# Tuning a helical minibinder against a SinR-like protein

The target is a SinR-like protein, possibly just one domain of it. Its binding site spans strands, loops and helical segments, mixing aromatic and aliphatic side chains with charged ones.

Target sequence: MSVYAITYDLKKPNQDYDDLNEKIKSLGAYSKRFDSFWLVDSSLSASEIRDKLKKEIDSDDSLLVIETKKHWASFNLAEGACKWLKSESRTF

The starting 65-residue minibinder: MSEIEREFLRALRKAKRKGSKTDAADAMIDGLDSLERSGMSEKEIRAMAKRFTKAFMRVIAEMNQ

A model of the two together, with the target as the first chain:
């Protein structure tokens, strides 16, 4: 199990990316830290994650999947901060 | 420039010098954690987080060159 940082730059910022969001959530335990920056705890490799997610974006979009040195148990997420960030992300 | 942003950019530049994408990702995680604990408003946190994300992606792109 590794914690991955997943970030992307979507060229059409007003498009609905619900399918991408749902695919990211399906990878494992997750935390959306910001609009286009997620942490995911997964047993998949970076390349496997990248291949699954790029199906949900356009070829012009940028996607990065980077293995971190973090362990999931080390994240001390404030419940309130996590909730408000998650709420705002649904409009992107 | 705030201390949070200064520390973030310092860590990000160090990661770039090392060529370590993992260190850059760790710097981004630490920067966002600091913003969440800062006591700033949601609007201010989101504005700074957007700046951090752009700087992060620029550094990663430069590492790939």
């Amino acid at each position: 199990m590794s914690v991955y940082a997943i970030t992307y730059d979507l060229k059409k910022p007003n498009q609905d990316y619900d399918d991408l969001n749902e695919k990211i959530k399906s990878l494992g335990a997750y935390s959306k830290r910001f609009d286009s920056f997620w942490l995911v705890d997964s047993s998949l490799s970076a390349s496997e994650i990248r291949d699954k997610l790029k199906k949900e974006i356009d070829s012009d979009d940028s996607l990065l999947v980077i293995e971190t040195k973090k362990h999931w148990a080390s994240f001390n997420l404030a419940e309130g901060a996590c909730k408000w960030l998650k709420s705002e992300s649904r409009t992107f | 420039m705030s201390e949070i942003e200064r520390e973030f950019l310092r860590a990000l530049r160090k990661a770039k010098r090392k060529g370590s994408k993992t260190d850059a990702a760790d710097a981004m995680i630490d920067g966002l954690d600091s913003l969440e604990r800062s006591g700033m408003s949601e609007k201010e946190i989101r504005a700074m987080a957007k700046r951090f994300t752009k700087a992060f992606m620029r550094v990663i792109a430069e590492m790939n060159q």

Every structure here is a prediction, and effects on binding are computed from those models rather than measured. Each variant is built on the incumbent, the best design so far, and compared with it. Swaps always refer to the binder, which meets the target through helices 2 and 3.

## 1. Asp26Ala

Predicted affinity increases with Asp26Ala. On helix 2, the aspartate hydrogen-bonds to the backbone of target Lys69 and rests against Lys70, whereas alanine meets target Phe75. The binder shifts, and its Thr22 takes over the Lys69 bond and reaches target Trp72. A small nonpolar residue probably lets the helix settle against these aromatics. This becomes the incumbent.

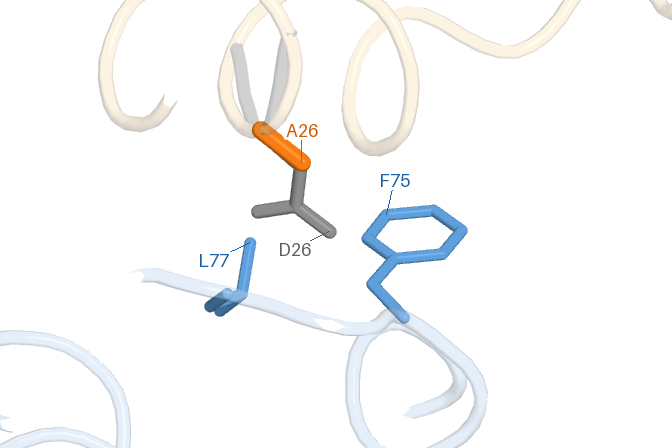
Asp26Ala near target Phe75 and Leu77, with the old binder overlaid on the new pose, the old side chain gray, the new one orange and target residues blue. These views use one predicted model apiece and draw its polar contacts as dashes; the text follows the consensus of the predictions, so the two can differ.

## 2. Asp30Tyr

Asp30Tyr leaves computed binding about level. The helix 2 aspartate bonds to the backbone of target Ala78, while tyrosine finds no lasting partner, so that hydrogen bond seems dispensable. The incumbent stays.

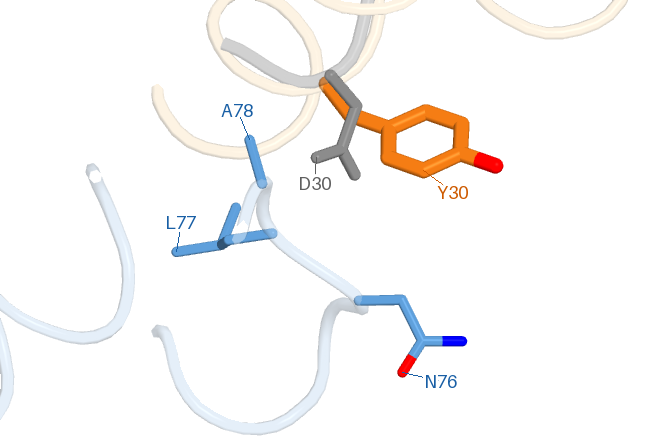
Asp30Tyr beside target Asn76, Leu77 and Ala78.

## 3. Lys54Arg

With Lys54Arg, computed binding goes up. Lysine on helix 3 only grazes target Asp9, but arginine lies against it and forms a salt bridge, which apparently outweighs the nearby positive charge of target Lys11. Binder Asp30 also gains contact with target Leu77. The swap is kept.

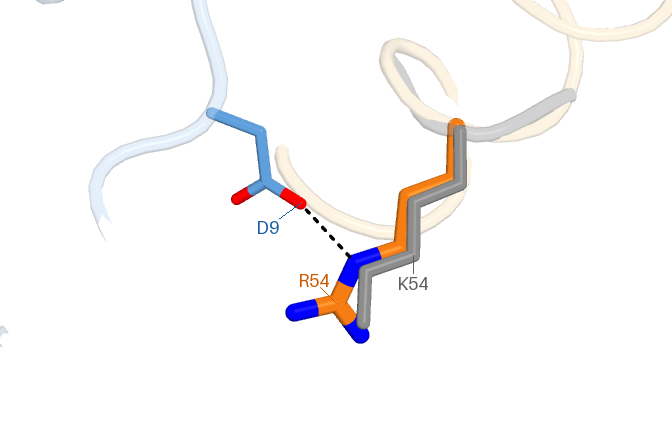
Lys54Arg with target Asp9.

## 4. Met28Val

Met28Val sends computed binding sharply down. Both side chains reach target Phe37 from helix 2, but binder Lys50 loses its hydrogen bond to the backbone of target Leu10. Short, branched valine may fill the space less well than flexible methionine, though the contacts hardly explain so large a drop. Met28 stays.

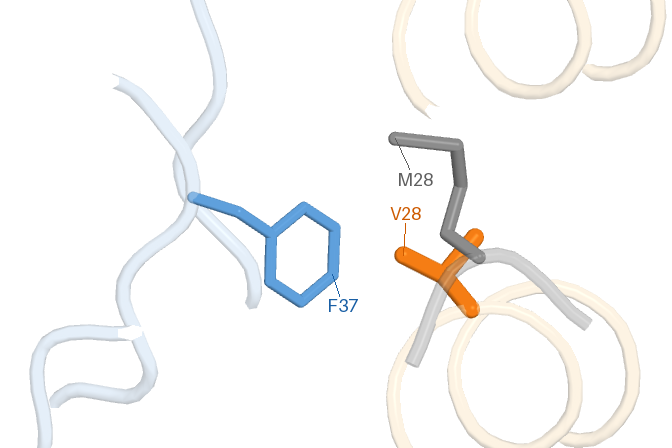
Met28Val with target Phe37.

## 5. Asp33Val

Predicted affinity decreases steeply with Asp33Val. Aspartate on helix 2 sits against target Ala78, and valine holds no stable contact. Binder Lys21 picks up target Ile66, but Ala26, Lys50 and Arg54 lose contacts with target Phe75, Leu10 and Asp9, respectively. The disturbance seems to spread across both helices, and the swap is dropped.

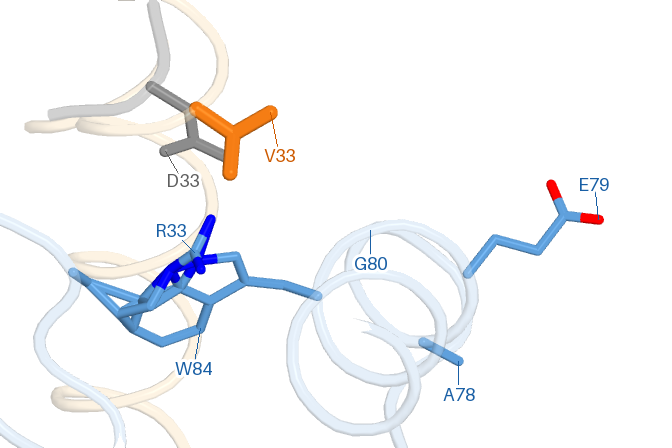
Asp33Val among target Arg33, Ala78, Glu79, Gly80 and Trp84.

## 6. Ile29Val + Ala49Gly

Together, Ile29Val + Ala49Gly increase predicted affinity. On helix 2, isoleucine touches target Phe37, Leu39 and Ala81, while valine keeps only Phe37. On helix 3, glycine merely brushes target Phe34, where alanine packs, and binder Leu35 now reaches that ring. Less bulk may let the helices seat differently, but neither swap can be credited alone. Both carry forward.

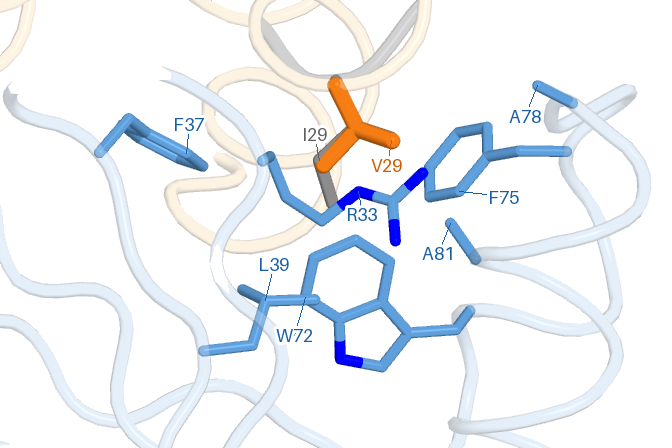
Ile29Val with target residues including Phe37, Leu39 and Ala81.

## 7. Val29Asn

Computed binding goes far down with Val29Asn. Asparagine trades packing against target Phe37 for a hydrogen bond to target Arg33, and binder Thr22, Asp30 and Leu35 lose contacts too. The new bond probably cannot repay the cost of putting an amide in a greasy patch. Val29 remains.

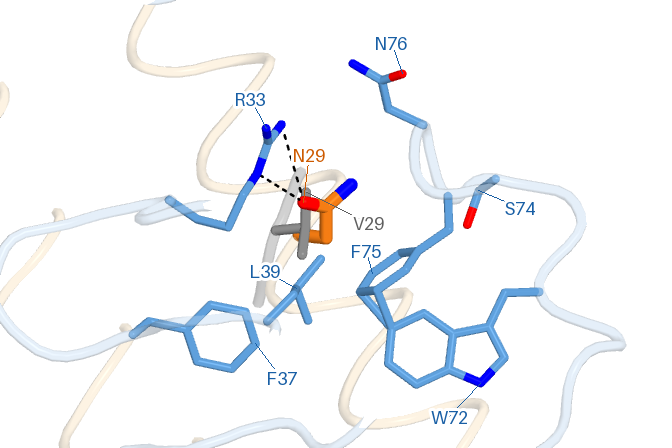
Val29Asn with target residues including Arg33, Phe37 and Leu39.

## 8. Asp30Leu + Ile45Gly + Gly49Val

Asp30Leu + Ile45Gly + Gly49Val brings a large decrease in predicted affinity. Binder position 30 lets go of target Leu77. On helix 3, position 45 loses target Phe34 while Val49 presses against it. Glycine could loosen the helix, or valine could crowd the ring, but these effects cannot be separated. The incumbent stands.

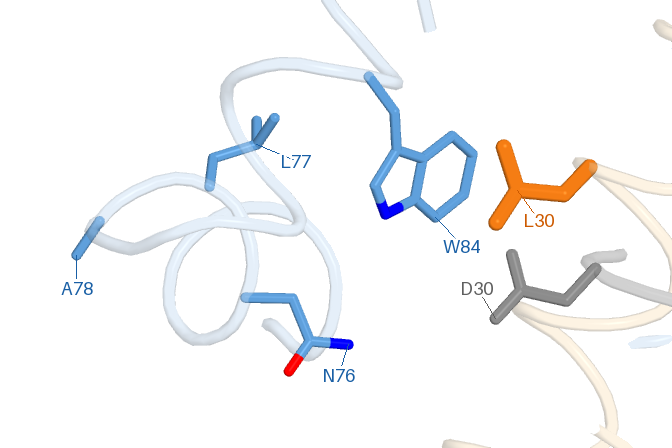
Asp30Leu near target Asn76, Leu77, Ala78 and Trp84.

## 9. Ala26Gln + Glu36Asp + Thr53Ser

With Ala26Gln + Glu36Asp + Thr53Ser, computed binding goes down heavily. In the incumbent, Ala26 lies against target Trp72 and Phe75, Glu36 meets target Phe34, and Thr53 skims target Thr7 and Tyr8. The variant cannot be placed reliably, so its contacts offer no explanation. None of these swaps is kept.

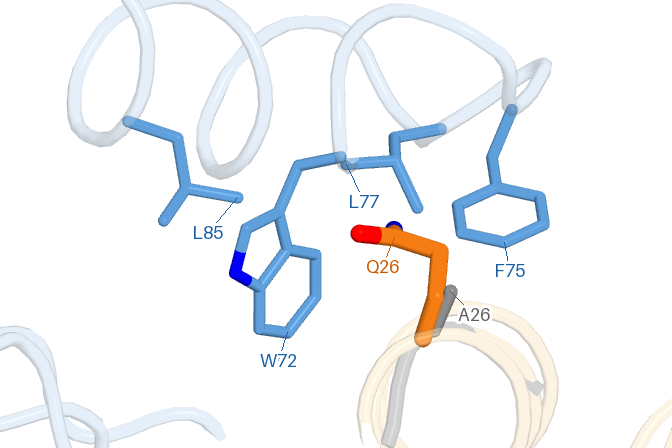
Ala26Gln, with the variant overlaid on the earlier pose, near target Trp72, Phe75, Leu77 and Leu85.

## 10. Gly49Lys

Gly49Lys greatly decreases predicted affinity. Glycine sits just at the edge of target Phe34, and with lysine the binding arrangement becomes uncertain. Limited room is a plausible reason, consistent with alanine and glycine being tolerated and with the valine-containing variant faring poorly. Gly49 stays.

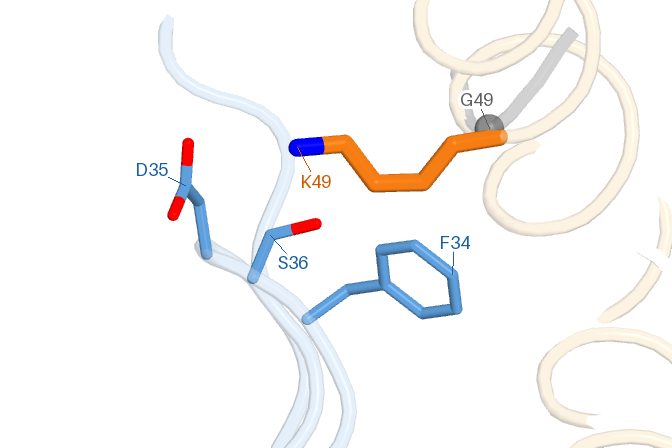
Gly49Lys beside target Phe34, Asp35 and Ser36.

## 11. Ala25Glu

For Ala25Glu, computed binding goes down a long way. Alanine on helix 2 rests on target Trp72, while the glutamate variant has no trustworthy docked position. A carboxylate is probably costly to bury against this largely nonpolar surface. The swap is discarded.

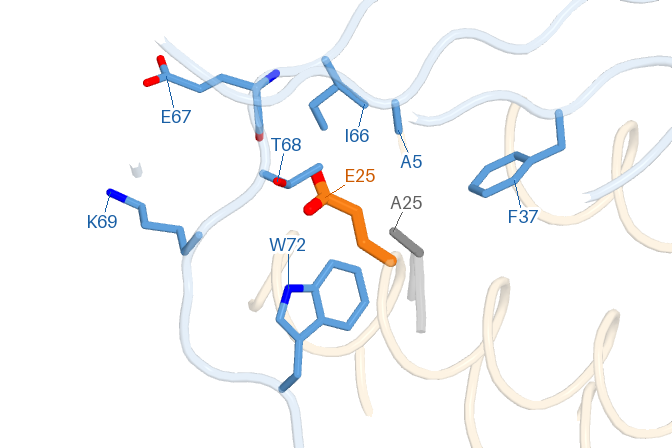
Ala25Glu with target residues including Ala5, Ile66 and Trp72.

## 12. Phe56Tyr

Predicted affinity decreases with Phe56Tyr. The helix 3 ring still meets target Thr7, Phe37 and Leu64 but loses Ile66. Binder Leu35 and Met57 also part from target Phe34 and Tyr8, respectively. The added hydroxyl may nudge the ring out of a snug hydrophobic seat. Phe56 is retained.

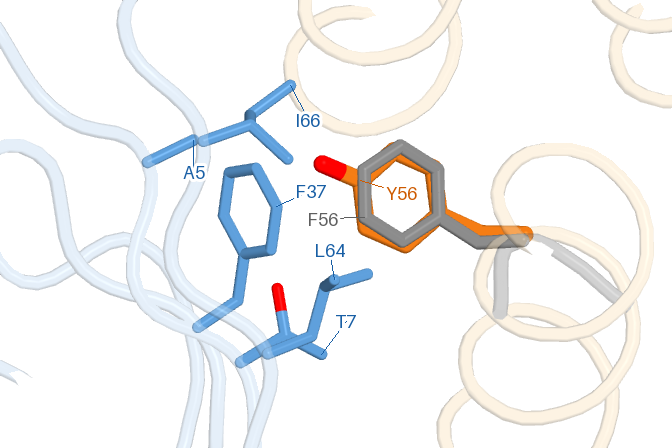
Phe56Tyr among target Ala5, Thr7, Phe37, Leu64 and Ile66.

## 13. Ala26Val + Leu32Phe

Ala26Val + Leu32Phe takes computed binding down. Both helix 2 positions keep their target partners, Trp72 and Phe75 for position 26 and Phe34 and Phe37 for position 32. However, binder Asp30, Asp33 and Leu35 lose contacts, as though extra bulk props the helix away. Neither swap is adopted.

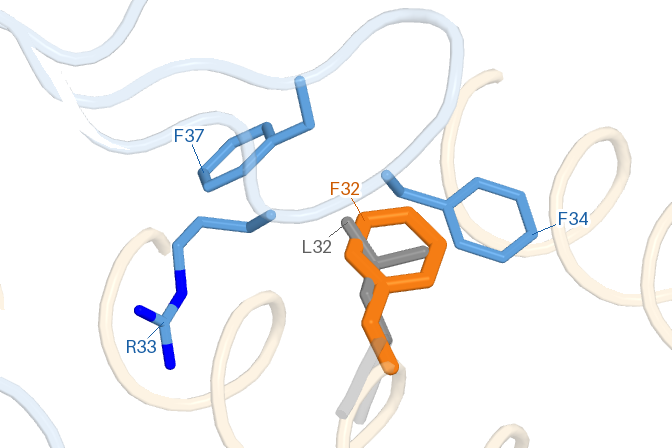
Leu32Phe beside target Arg33, Phe34 and Phe37.

## 14. Asp30Ala + Leu32Tyr

A decrease in predicted affinity follows Asp30Ala + Leu32Tyr. Alanine only skims target Phe75 and Leu77, where aspartate packs against the latter. Tyrosine keeps leucine's contacts with target Phe34 and Phe37, but binder Leu35 and Glu36 lose Phe34. Both variants with an aromatic at 32 suggest crowding, although neither isolates it. The incumbent holds.

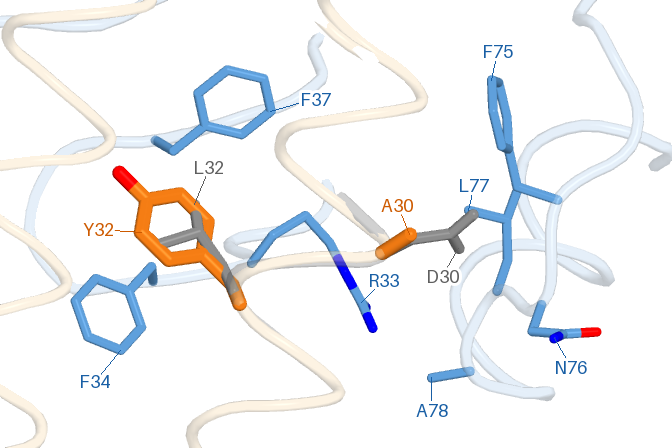
Leu32Tyr + Asp30Ala with target residues including Phe34, Phe37, Phe75 and Leu77.

## 15. Ala25Val + Glu36Tyr + Thr53Arg

Computed binding goes up with Ala25Val + Glu36Tyr + Thr53Arg. The binder moves, and position 25 leaves target Trp72 for a mostly nonpolar cluster of Ala5, Ile66, Thr68 and Phe75, a natural setting for valine. Tyr36 exchanges glutamate's contact with target Phe34 for packing against Ala81 and Leu85 and a hydrogen bond to the Arg33 backbone. Where threonine grazes target Thr7 and Tyr8, the longer Arg53 bonds to the backbone of target Asp35 and lies against Ser36.

Binder Lys21, Thr22 and Val29 gain target Ile66, Lys70 and Leu39, respectively, while other contacts with target Trp72 and Leu77 disappear. The gain belongs to the set, and all three swaps enter the incumbent.

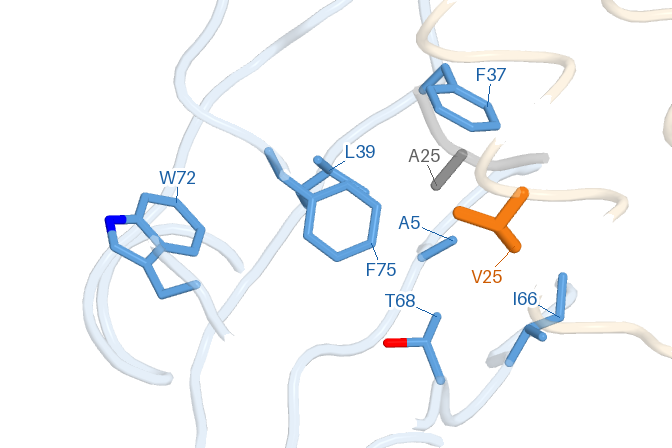
Ala25Val with target residues including Ala5, Ile66, Thr68, Trp72 and Phe75.

## 16. Ala26Met + Ser41Asp + Glu42Ile

Predicted affinity is essentially unchanged by Ala26Met + Ser41Asp + Glu42Ile. Methionine packs against target Lys70 and Phe75, where alanine only brushes Lys70, and Ile42 on helix 3 firms up a glancing contact with target Trp84. Binder loop position 41 has no persistent partner either way. The extra packing brings no evident net benefit, so the incumbent stays.

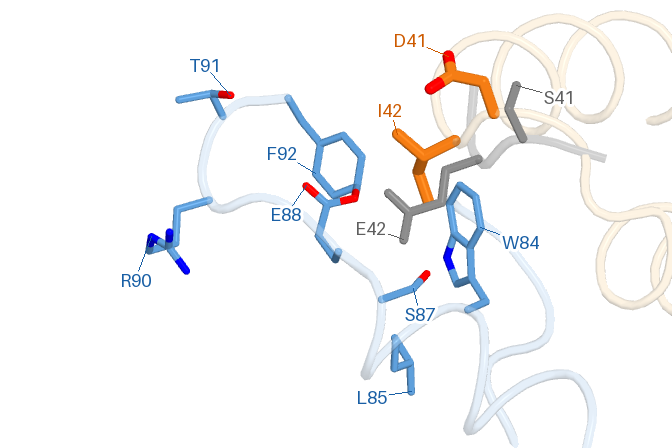
Glu42Ile + Ser41Asp with target residues including Trp84, Leu85 and Glu88.

## 17. Asp33Tyr

Asp33Tyr decreases predicted affinity sharply. Tyrosine still touches target Ala78 but forfeits the salt bridge to target Arg33, and a new contact between binder Leu32 and target Phe37 does not compensate. Since valine also fares badly, this position seems to favor a small acidic side chain. Asp33 stays.

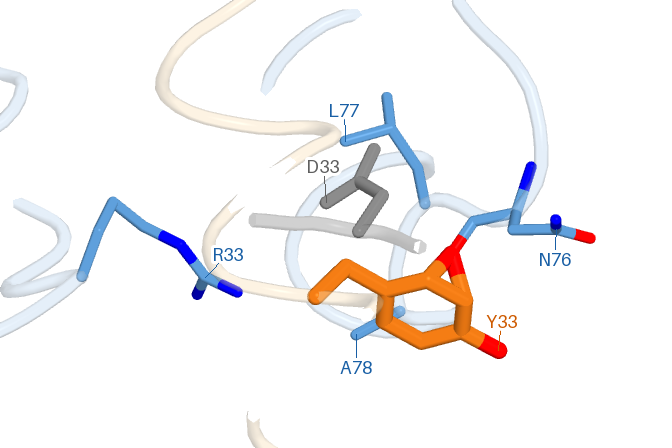
Asp33Tyr near target Arg33, Asn76, Leu77 and Ala78.

## What the predictions favor

The best design overall: MSEIEREFLRALRKAKRKGSKTDAVAAMVDGLDSLYRSGMSEKEIRAMGKRFRRAFMRVIAEMNQ

It carries Ala25Val + Asp26Ala + Ile29Val + Glu36Tyr + Ala49Gly + Thr53Arg + Lys54Arg. Its interface is confidently modelled, and its predicted affinity is far above the starting design's.

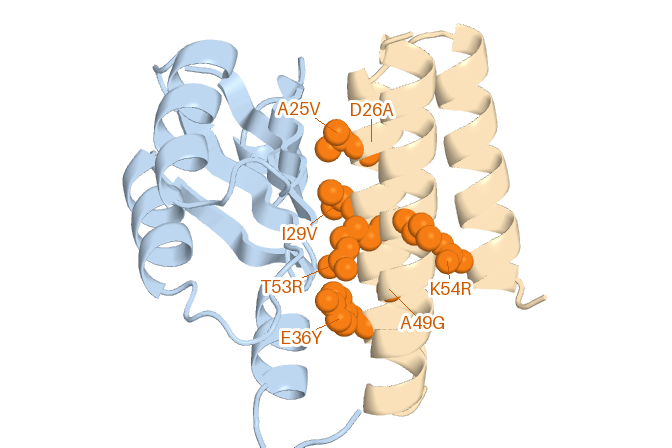
The final complex, with the target pale blue, the binder pale orange and side chains that differ from the start as orange spheres.

The predictions favor a closely fitted nonpolar center. On helix 2, Val25, Met28 and Val29 cover target Ala5, Phe37, Leu39, Ile66 and Phe75, with Leu32 against target Phe34. On helix 3, Phe56, Met57 and Ile60 cover target Thr7, Leu64 and Ile66. Binder position 26 does better with alanine than aspartate.

Around that center, they favor specific polar partners: binder Asp33 and Tyr36 with target Arg33, and binder Arg46 and Arg53 with target Asp35. Arg54 helps when introduced, although its salt bridge is absent from the final pose.

They disfavor glutamate at binder position 25, valine at 28, asparagine at 29, a hydroxyl on Phe56 and loss of the acid at 33. Position 49 is best kept small, and the combined swaps suggest, less firmly, avoiding aromatics at 32.